A binder for this site has to pair with many positive charges while also covering exposed hydrophobic side chains, and each polar group it buries needs a partner to replace lost water. The target is an RNA 2',3'-cyclic phosphodiesterase from Candidatus Thermoplasmatota, and the binder is a 73-residue miniprotein. All structures and binding effects here were computed, and only experiments could confirm them.

Target sequence: MVRLFFALECPGLETEGLPRTYISEKARNYHVTIAFLGERPNSEFEVQRVADVCIGRLPLELEYQKLGAFQKPSNARVLWMGVKSSGIQDLASRVRLVSKSEDRPFLAHVTIARFRKQTNLEDLISKHVDTQFGKGSVSNLILFKSELMRLGAIHTPLYSVDGKGKVEHLI

Starting binder: MKVHLEGFETFELKLENLVDVFKDEDGDIVFVYKVKTKYGTTPLFLYVDADTDELFAKADDGGDFNIYNAKIV

Backbone model:
């Protein structure tokens, strides 16, 4: 059993001048989670079953704009950034349906920082209501393995799928 | 005891599910519990902030740990 999720990478993301994460996010790249699958017996099966969904739905153009917070802006532990893309909701809905992932609302976002201390992010968020934090084109849906470790989650890319439905085995 | 993670879930944390206790690099005391979630049995890390004694936690939130304000309920 392997813990799996589908995600997009974040090309062109600009984070200069934003807060840094509390706990070492070493070696983790920014990503947009599309679907969390939980534990599955066969990762190759999972990527193959969604490959056709990606046909004509990739590449996507991503624009990184607006900041948000969890749990709330006045007293937050997570800073996230919104992702605007005309096709990302359709991709996520289709991948989630085919992979039989959990049925929670999709919010296109990327986690930027986690804080050890409760942090008031209200001023930072309001300062950036019109700021664009870059843009880019993402060509692949990635299937990641997730391992929950003492020092944090380790994400290992296993497979990619492009806009032609071509599956590539990564390591 | 029961601990609520703000904006997430409430967990019943029992001594029998406590698997580790350690002090982290920031001086926080960390209690590690095995908990049942909709994602399976996963570790929950309950922190006592070294500076304030307030609780916060890391829990599985769909392929990653997320960090939460925590409160005994």
């Amino acid at each position: 059993m392997v813990r799996l999720f589908f995600a997009l990478e974040c090309p062109g993301l600009e984070t200069e001048g934003l807060p840094r994460t509390y706990i070492s996010e070493k070696a983790r790249n920014y990503h947009v989670t599309i679907a969390f699958l939980g534990e599955r017996p066969n990762s190759e099966f999972e990527v193959q079953r969604v490959a056709d969904v990606c046909i004509g739905r990739l590449p996507l153009e991503l624009e990184y704009q607006k900041l948000g917070a969890f749990q709330k802006p006045s007293n937050a532990r997570v800073l996230w950034m919104g992702v605007k893309s005309s096709g990302i909701q359709d991709l996520a809905s289709r991948v989630r349906l085919v992979s039989k992932s959990e049925d929670r609302p999709f919010l296109a976002h990327v986690t930027i920082a986690r804080f050890r201390k409760q942090t008031n992010l209200e001023d930072l968020i309001s300062k950036h209501v019109d700021t664009q934090f870059g843009k880019g084109s993402v060509s692949n849906l990635i299937l990641f393995k997730s391992e929950l470790m003492r020092l944090g989650a380790i994400h290992t890319p296993l497979y990619s799928v492009d806009g032609k439905g071509k599956v590539e085995h990564l390591i | 005891m029961k601990v609520h993670l703000e904006g997430f879930e409430t967990f019943e944390l029992k001594l029998e599910n406590l698997v580790d206790v350690f002090k982290d690099e920031d001086g926080d005391i960390v209690f590690v519990y095995k908990v049942k979630t909709k994602y399976g049995t996963t570790p929950l890390f309950l922190y006592v902030d070294a500076d304030t004694d307030e609780l916060f936690a890391k829990a599985d939130d769909g392929g990653d740990f997320n960090i939460y304000n925590a409160k005994i309920v």

Each candidate carried mutations to the reference, the best design so far, which was initially the starting binder. Mutations always refer to the binder.

D60I/N69Y was predicted to weaken binding greatly. Binder loop residue D60 had formed a salt bridge with target R3, and strand residue N69 had hydrogen-bonded to target Q71, R77 and Q118. The candidate could not be placed reliably on the target. Isoleucine has no charge and tyrosine is much bulkier than asparagine, so either mutation could have been responsible.

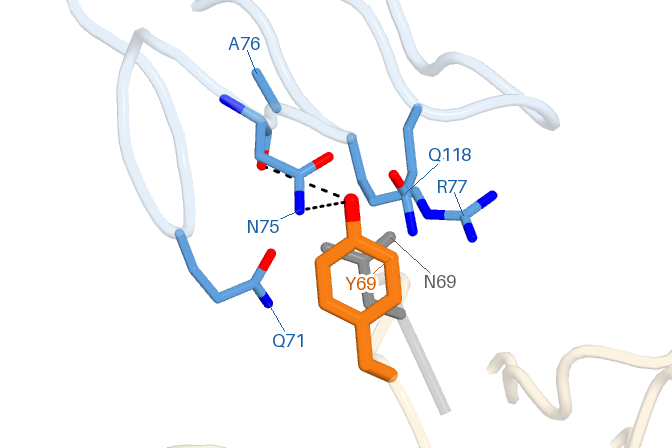
N69Y near target Q71, R77 and Q118, with the old side chain gray, the new one orange and target residues blue. Throughout, dashed lines are the polar contacts of just the one model drawn; the discussion ignores those that don't recur across predictions.

With F45W/F65Y, predicted binding was essentially unchanged. The larger ring at strand position 45 kept target R150 and reached M149. In the binder's loop, Y65 retained a backbone hydrogen bond to target R114 but left L148 and G152. Gains and losses may have cancelled, and the reference stayed.

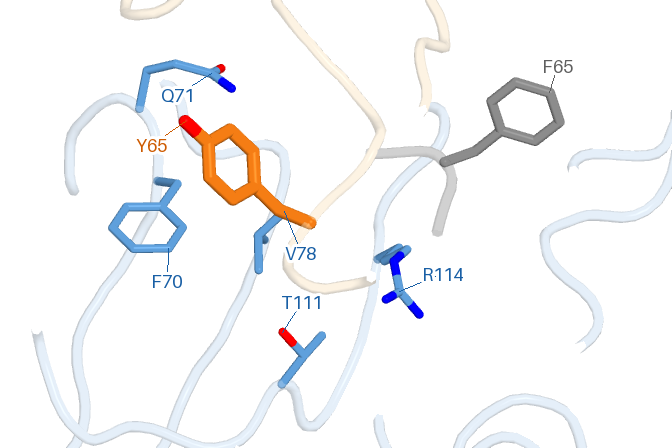
F65Y near target F70, V78 and R114, with the old binder laid onto the new pose.

The candidate E6D/Y39N was a poorer predicted binder. The shorter acid at loop position 6 still met target Q71. In another loop, Y39 had rested against target F36 and E102, whereas asparagine reached only F36. A small polar amide probably covered this patch less well, although its effect was not isolated.

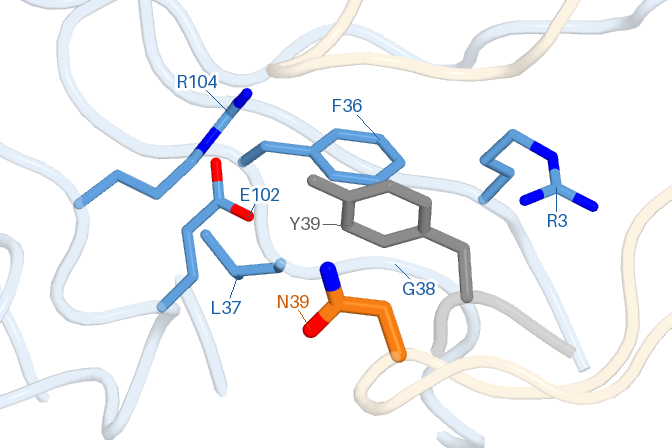
Y39N beside target F36, E102 and R104.

E54S/G63D proved inferior by the score. Strand residue E54 had only grazed target Q118, and serine made no lasting contact. Loop residue D63 kept the glycine's backbone hydrogen bonds to target S146 and H155, added bonds to H31 and T33, and met F5 and F36. However, binder residues 39, 64 and 67 each lost a contact. Fitting a charged side chain here may have cost more than the new bonds repaid.

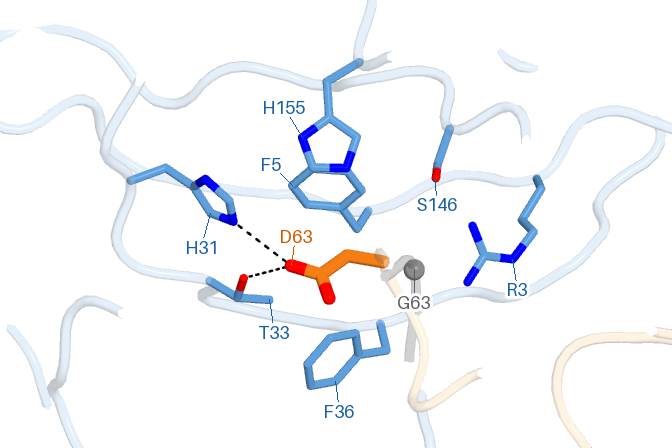
G63D among target F5, H31, T33, F36, S146 and H155.

The model rated E6Y/F22D less likely to bind. Tyrosine hardly reached target Q71, which E6 had contacted. At strand position 22, aspartate stayed against target R150 and added a salt bridge. An exposed ion pair competes with water, so it may not have made up for the ring lost here or the contact lost at position 6.

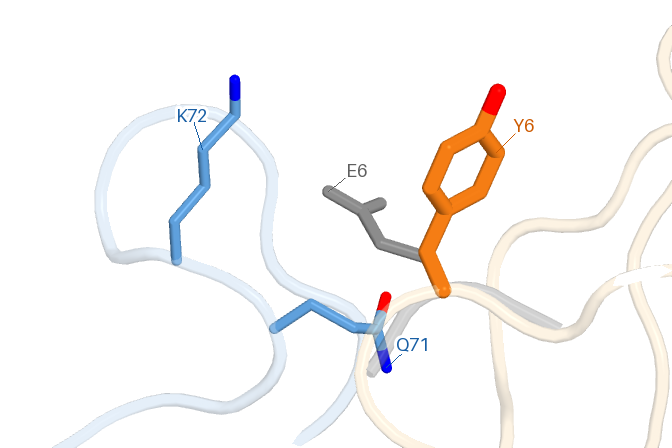
E6Y near target Q71 and K72.

D26P/Y39F left the score about level, and the reference was retained. Proline lay against target R116 as loop residue D26 had, while F39 kept target F36 and traded E102 for G38. The tyrosine hydroxyl therefore seemed dispensable.

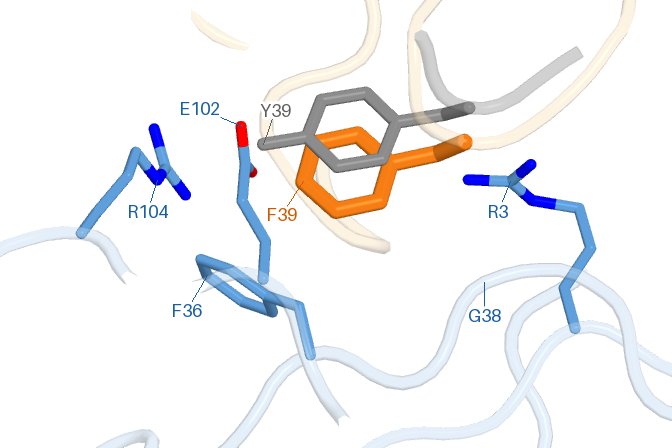
Y39F near target F36, G38 and E102.

D20Q/G62F was expected to be a weaker binder. Neutral glutamine gave up the salt bridge from strand residue D20 to target R150. Loop residue G62 had only skimmed target F36 and R104, and phenylalanine settled against both, plus E102. The added surface apparently did not offset the lost charge pair or the lost flexibility of glycine.

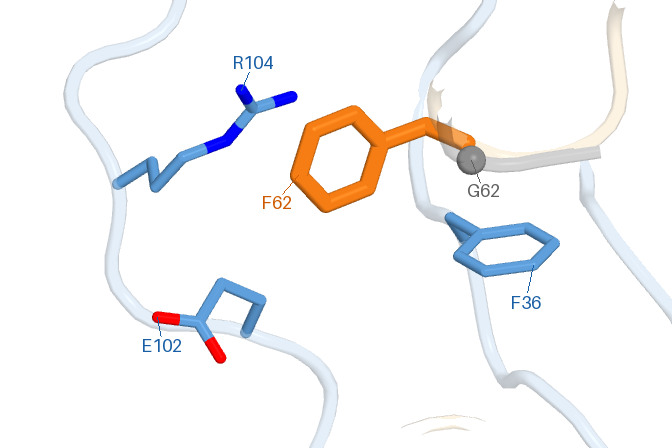
G62F with target F36, E102 and R104.

On its own, G63H was predicted to weaken binding. Glycine had offered its backbone to target S146 and H155, but with histidine the model found no dependable arrangement of the complex. The ring was plausibly too large for this part of the loop.

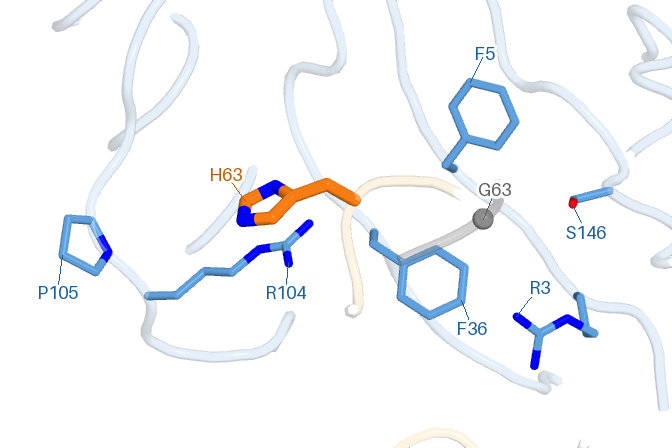
G63H near target F5, F36 and S146, with the variant laid onto the earlier design's pose.

D51N also gave a poorer predicted binder. The loop aspartate had formed a salt bridge with target K117, which asparagine scarcely contacted. Because the two side chains are nearly the same size, the comparison points to the charge itself as useful.

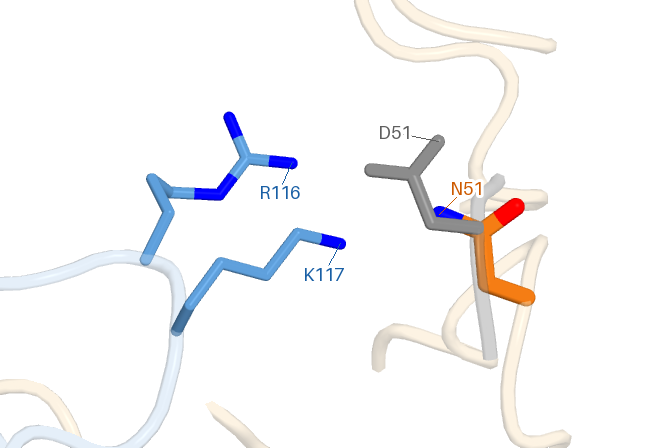
D51N beside target R116 and K117.

F56L/F65Y scored much like the reference and was not kept. Strand residue F56 had lain against target R77 and R116, whereas leucine only brushed R77. This time Y65 stayed by target L148 and G152 and hydrogen-bonded to the backbone of L148 and M149, possibly compensating. Its differing contacts in two candidates caution against trusting any one modelled pose.

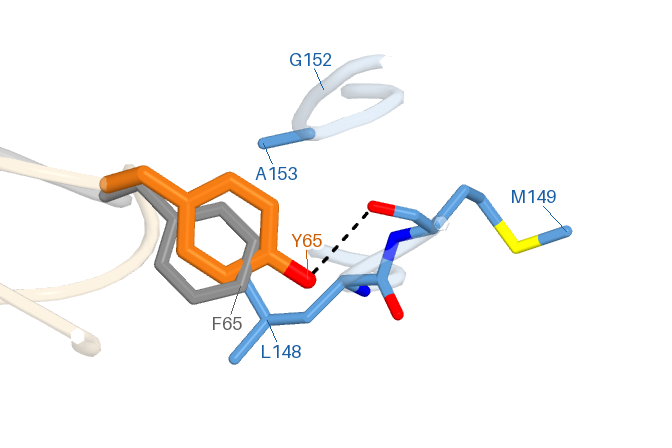
F65Y with target L148, M149, G152 and A153.

T41S/T42M was superior by the score and became the reference. On this binder strand, T41 had lacked a stable contact, but S41 made backbone hydrogen bonds to target R3 and E39. M42 gave up threonine's contact with target L148 and lightly touched R3. Meanwhile, binder F45 moved from target R150 to L148, G62 gained a backbone bond to target T33, and G63 lost its bond to S146. Replacing two β-branched residues may have let the strand settle differently, though neither mutation can be credited alone.

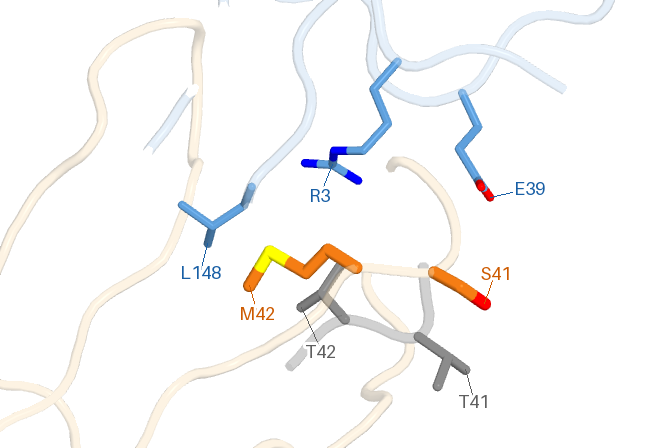
T41S/T42M near target R3, E39 and L148.

E6H/G63A was less likely to bind, by the model. Histidine preserved the contact with target Q71. Alanine kept the backbone bond to target H155 and met F5 and T33, but binder N69 lost its backbone bond to target Q71. Together with the aspartate and histidine results at position 63, this suggested that even a methyl group there might disturb the fit.

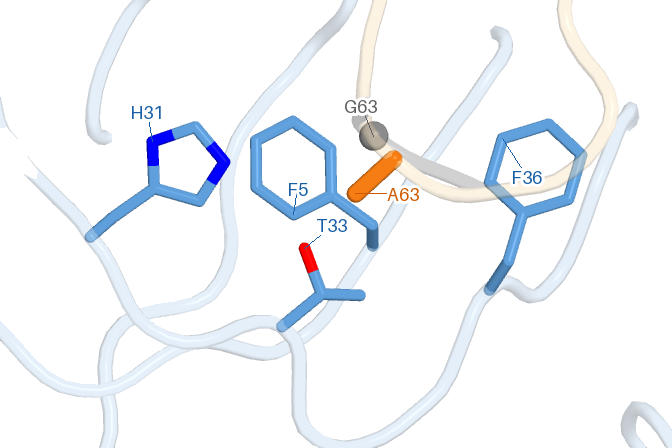
G63A among target F5, H31, T33 and F36.

D51Y/N69G was expected to be a far weaker binder. In this reference, D51 paired with target R116 and K117, and tyrosine engaged neither. Glycine erased the hydrogen bonds from N69 to target Q71, N75, R77 and Q118, and binder E6 and I67 lost contacts with Q71 too. Removing two polar anchors together probably explains the size of the drop.

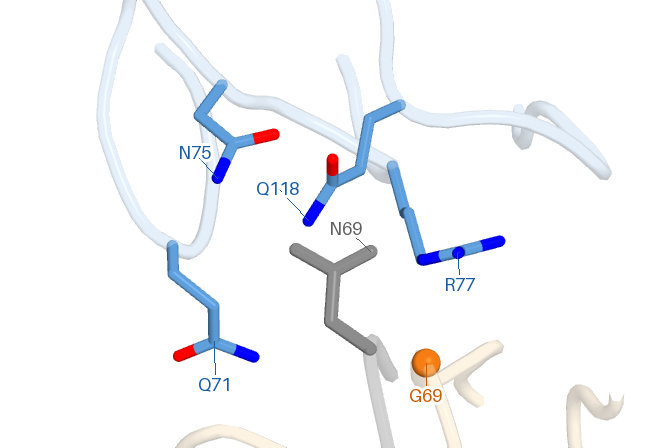
N69G near target Q71, N75, R77 and Q118.

The single mutation F65D was predicted to strengthen binding and was carried forward. Phenylalanine had touched target L148, G152 and A153, with a backbone hydrogen bond to R114. Aspartate kept L148 and A153 and formed a salt bridge with R114. Beside this arginine, a compact acid appeared to suit the loop better than either aromatic ring.

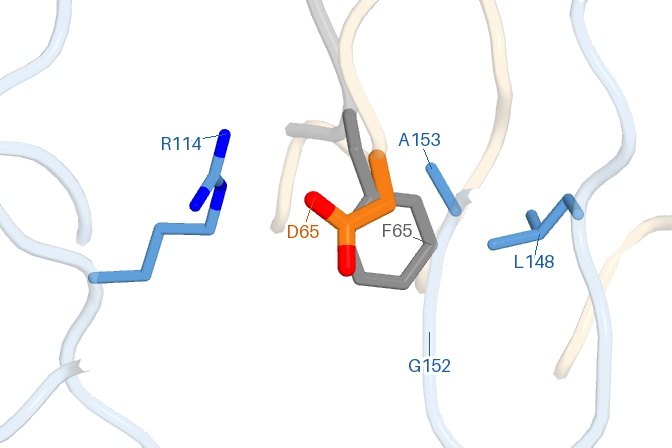
F65D with target R114, L148, G152 and A153.

K58E was far inferior by the score. Strand residue K58 sat near the like charge of target R116, so reversing it might have seemed helpful, yet the candidate had no reliable bound pose. The contacts do not explain this. One possibility is that the lysine balanced the binder's own acidic groups.

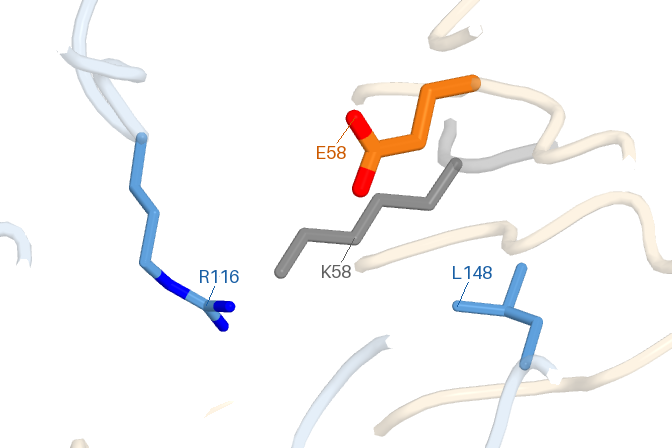
K58E near target R116 and L148, with the variant laid onto the earlier design's pose.

Y39L/I67V gave a better predicted binder and became the reference. Leucine kept the tyrosine's contacts with target F36 and E102 and its backbone pairing with E39. At strand position 67, valine retained target Q71, R77 and R114 but released R116. That arginine gained salt bridges to binder D49 and D51 while losing contact with binder D24 and Y47. The smaller side chains may have allowed a better arrangement of charges, but their separate effects are unknown.

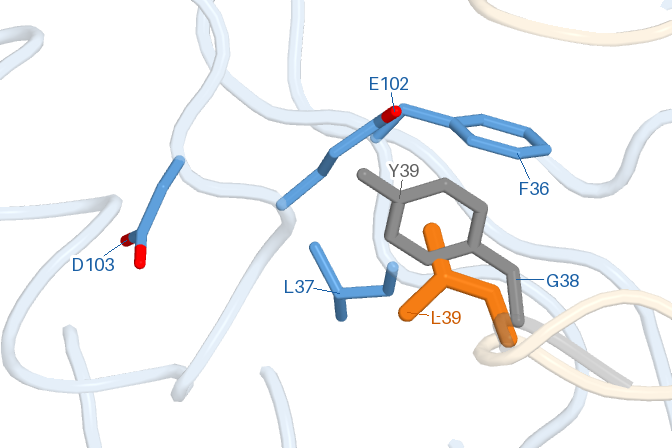
Y39L beside target F36, G38 and E102.

The best design overall combined Y39L/T41S/T42M/F65D/I67V. It was far superior to the start by the score, and its interface was modelled with confidence.

Final binder: MKVHLEGFETFELKLENLVDVFKDEDGDIVFVYKVKTKLGSMPLFLYVDADTDELFAKADDGGDDNVYNAKIV

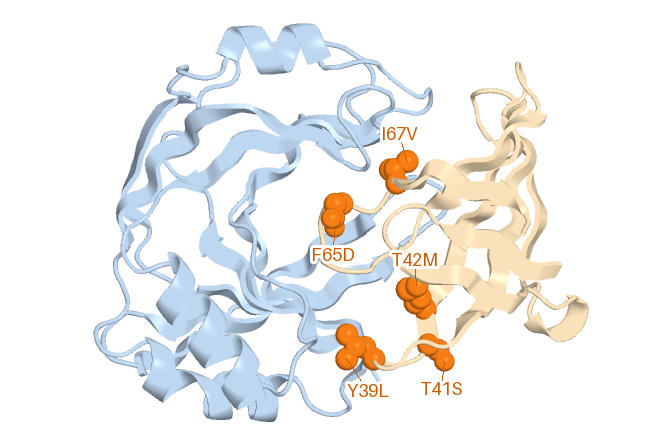
The final complex, with the target pale blue, the binder pale orange and side chains that differ from the start as orange spheres.

The predictions favor acids facing this target's basic residues: binder D20 at target R150, D26, D28, D49 and D51 around R116 and K117, D60 at R3, and D61 at R104. Of these, D51 had the clearest support, while D26 seemed replaceable. Aspartate was also preferred at binder position 65, although in the final model it lay against target F70 and V78, so its salt bridge to R114 is uncertain. Binder N69 supplies an amide for target Q71, R77 and Q118, and the S41/M42 pair meets target R3. Leucine at 39 and valine at 67 provide modest hydrophobic cover, alongside phenylalanines at 22, 45 and 56.

The model argues against adding a side chain at binder G63, removing the acid at 51 or reversing K58, and, less directly, against replacing N69 or enlarging G62. Extra contacts and opposite charges did not by themselves ensure stronger predicted binding.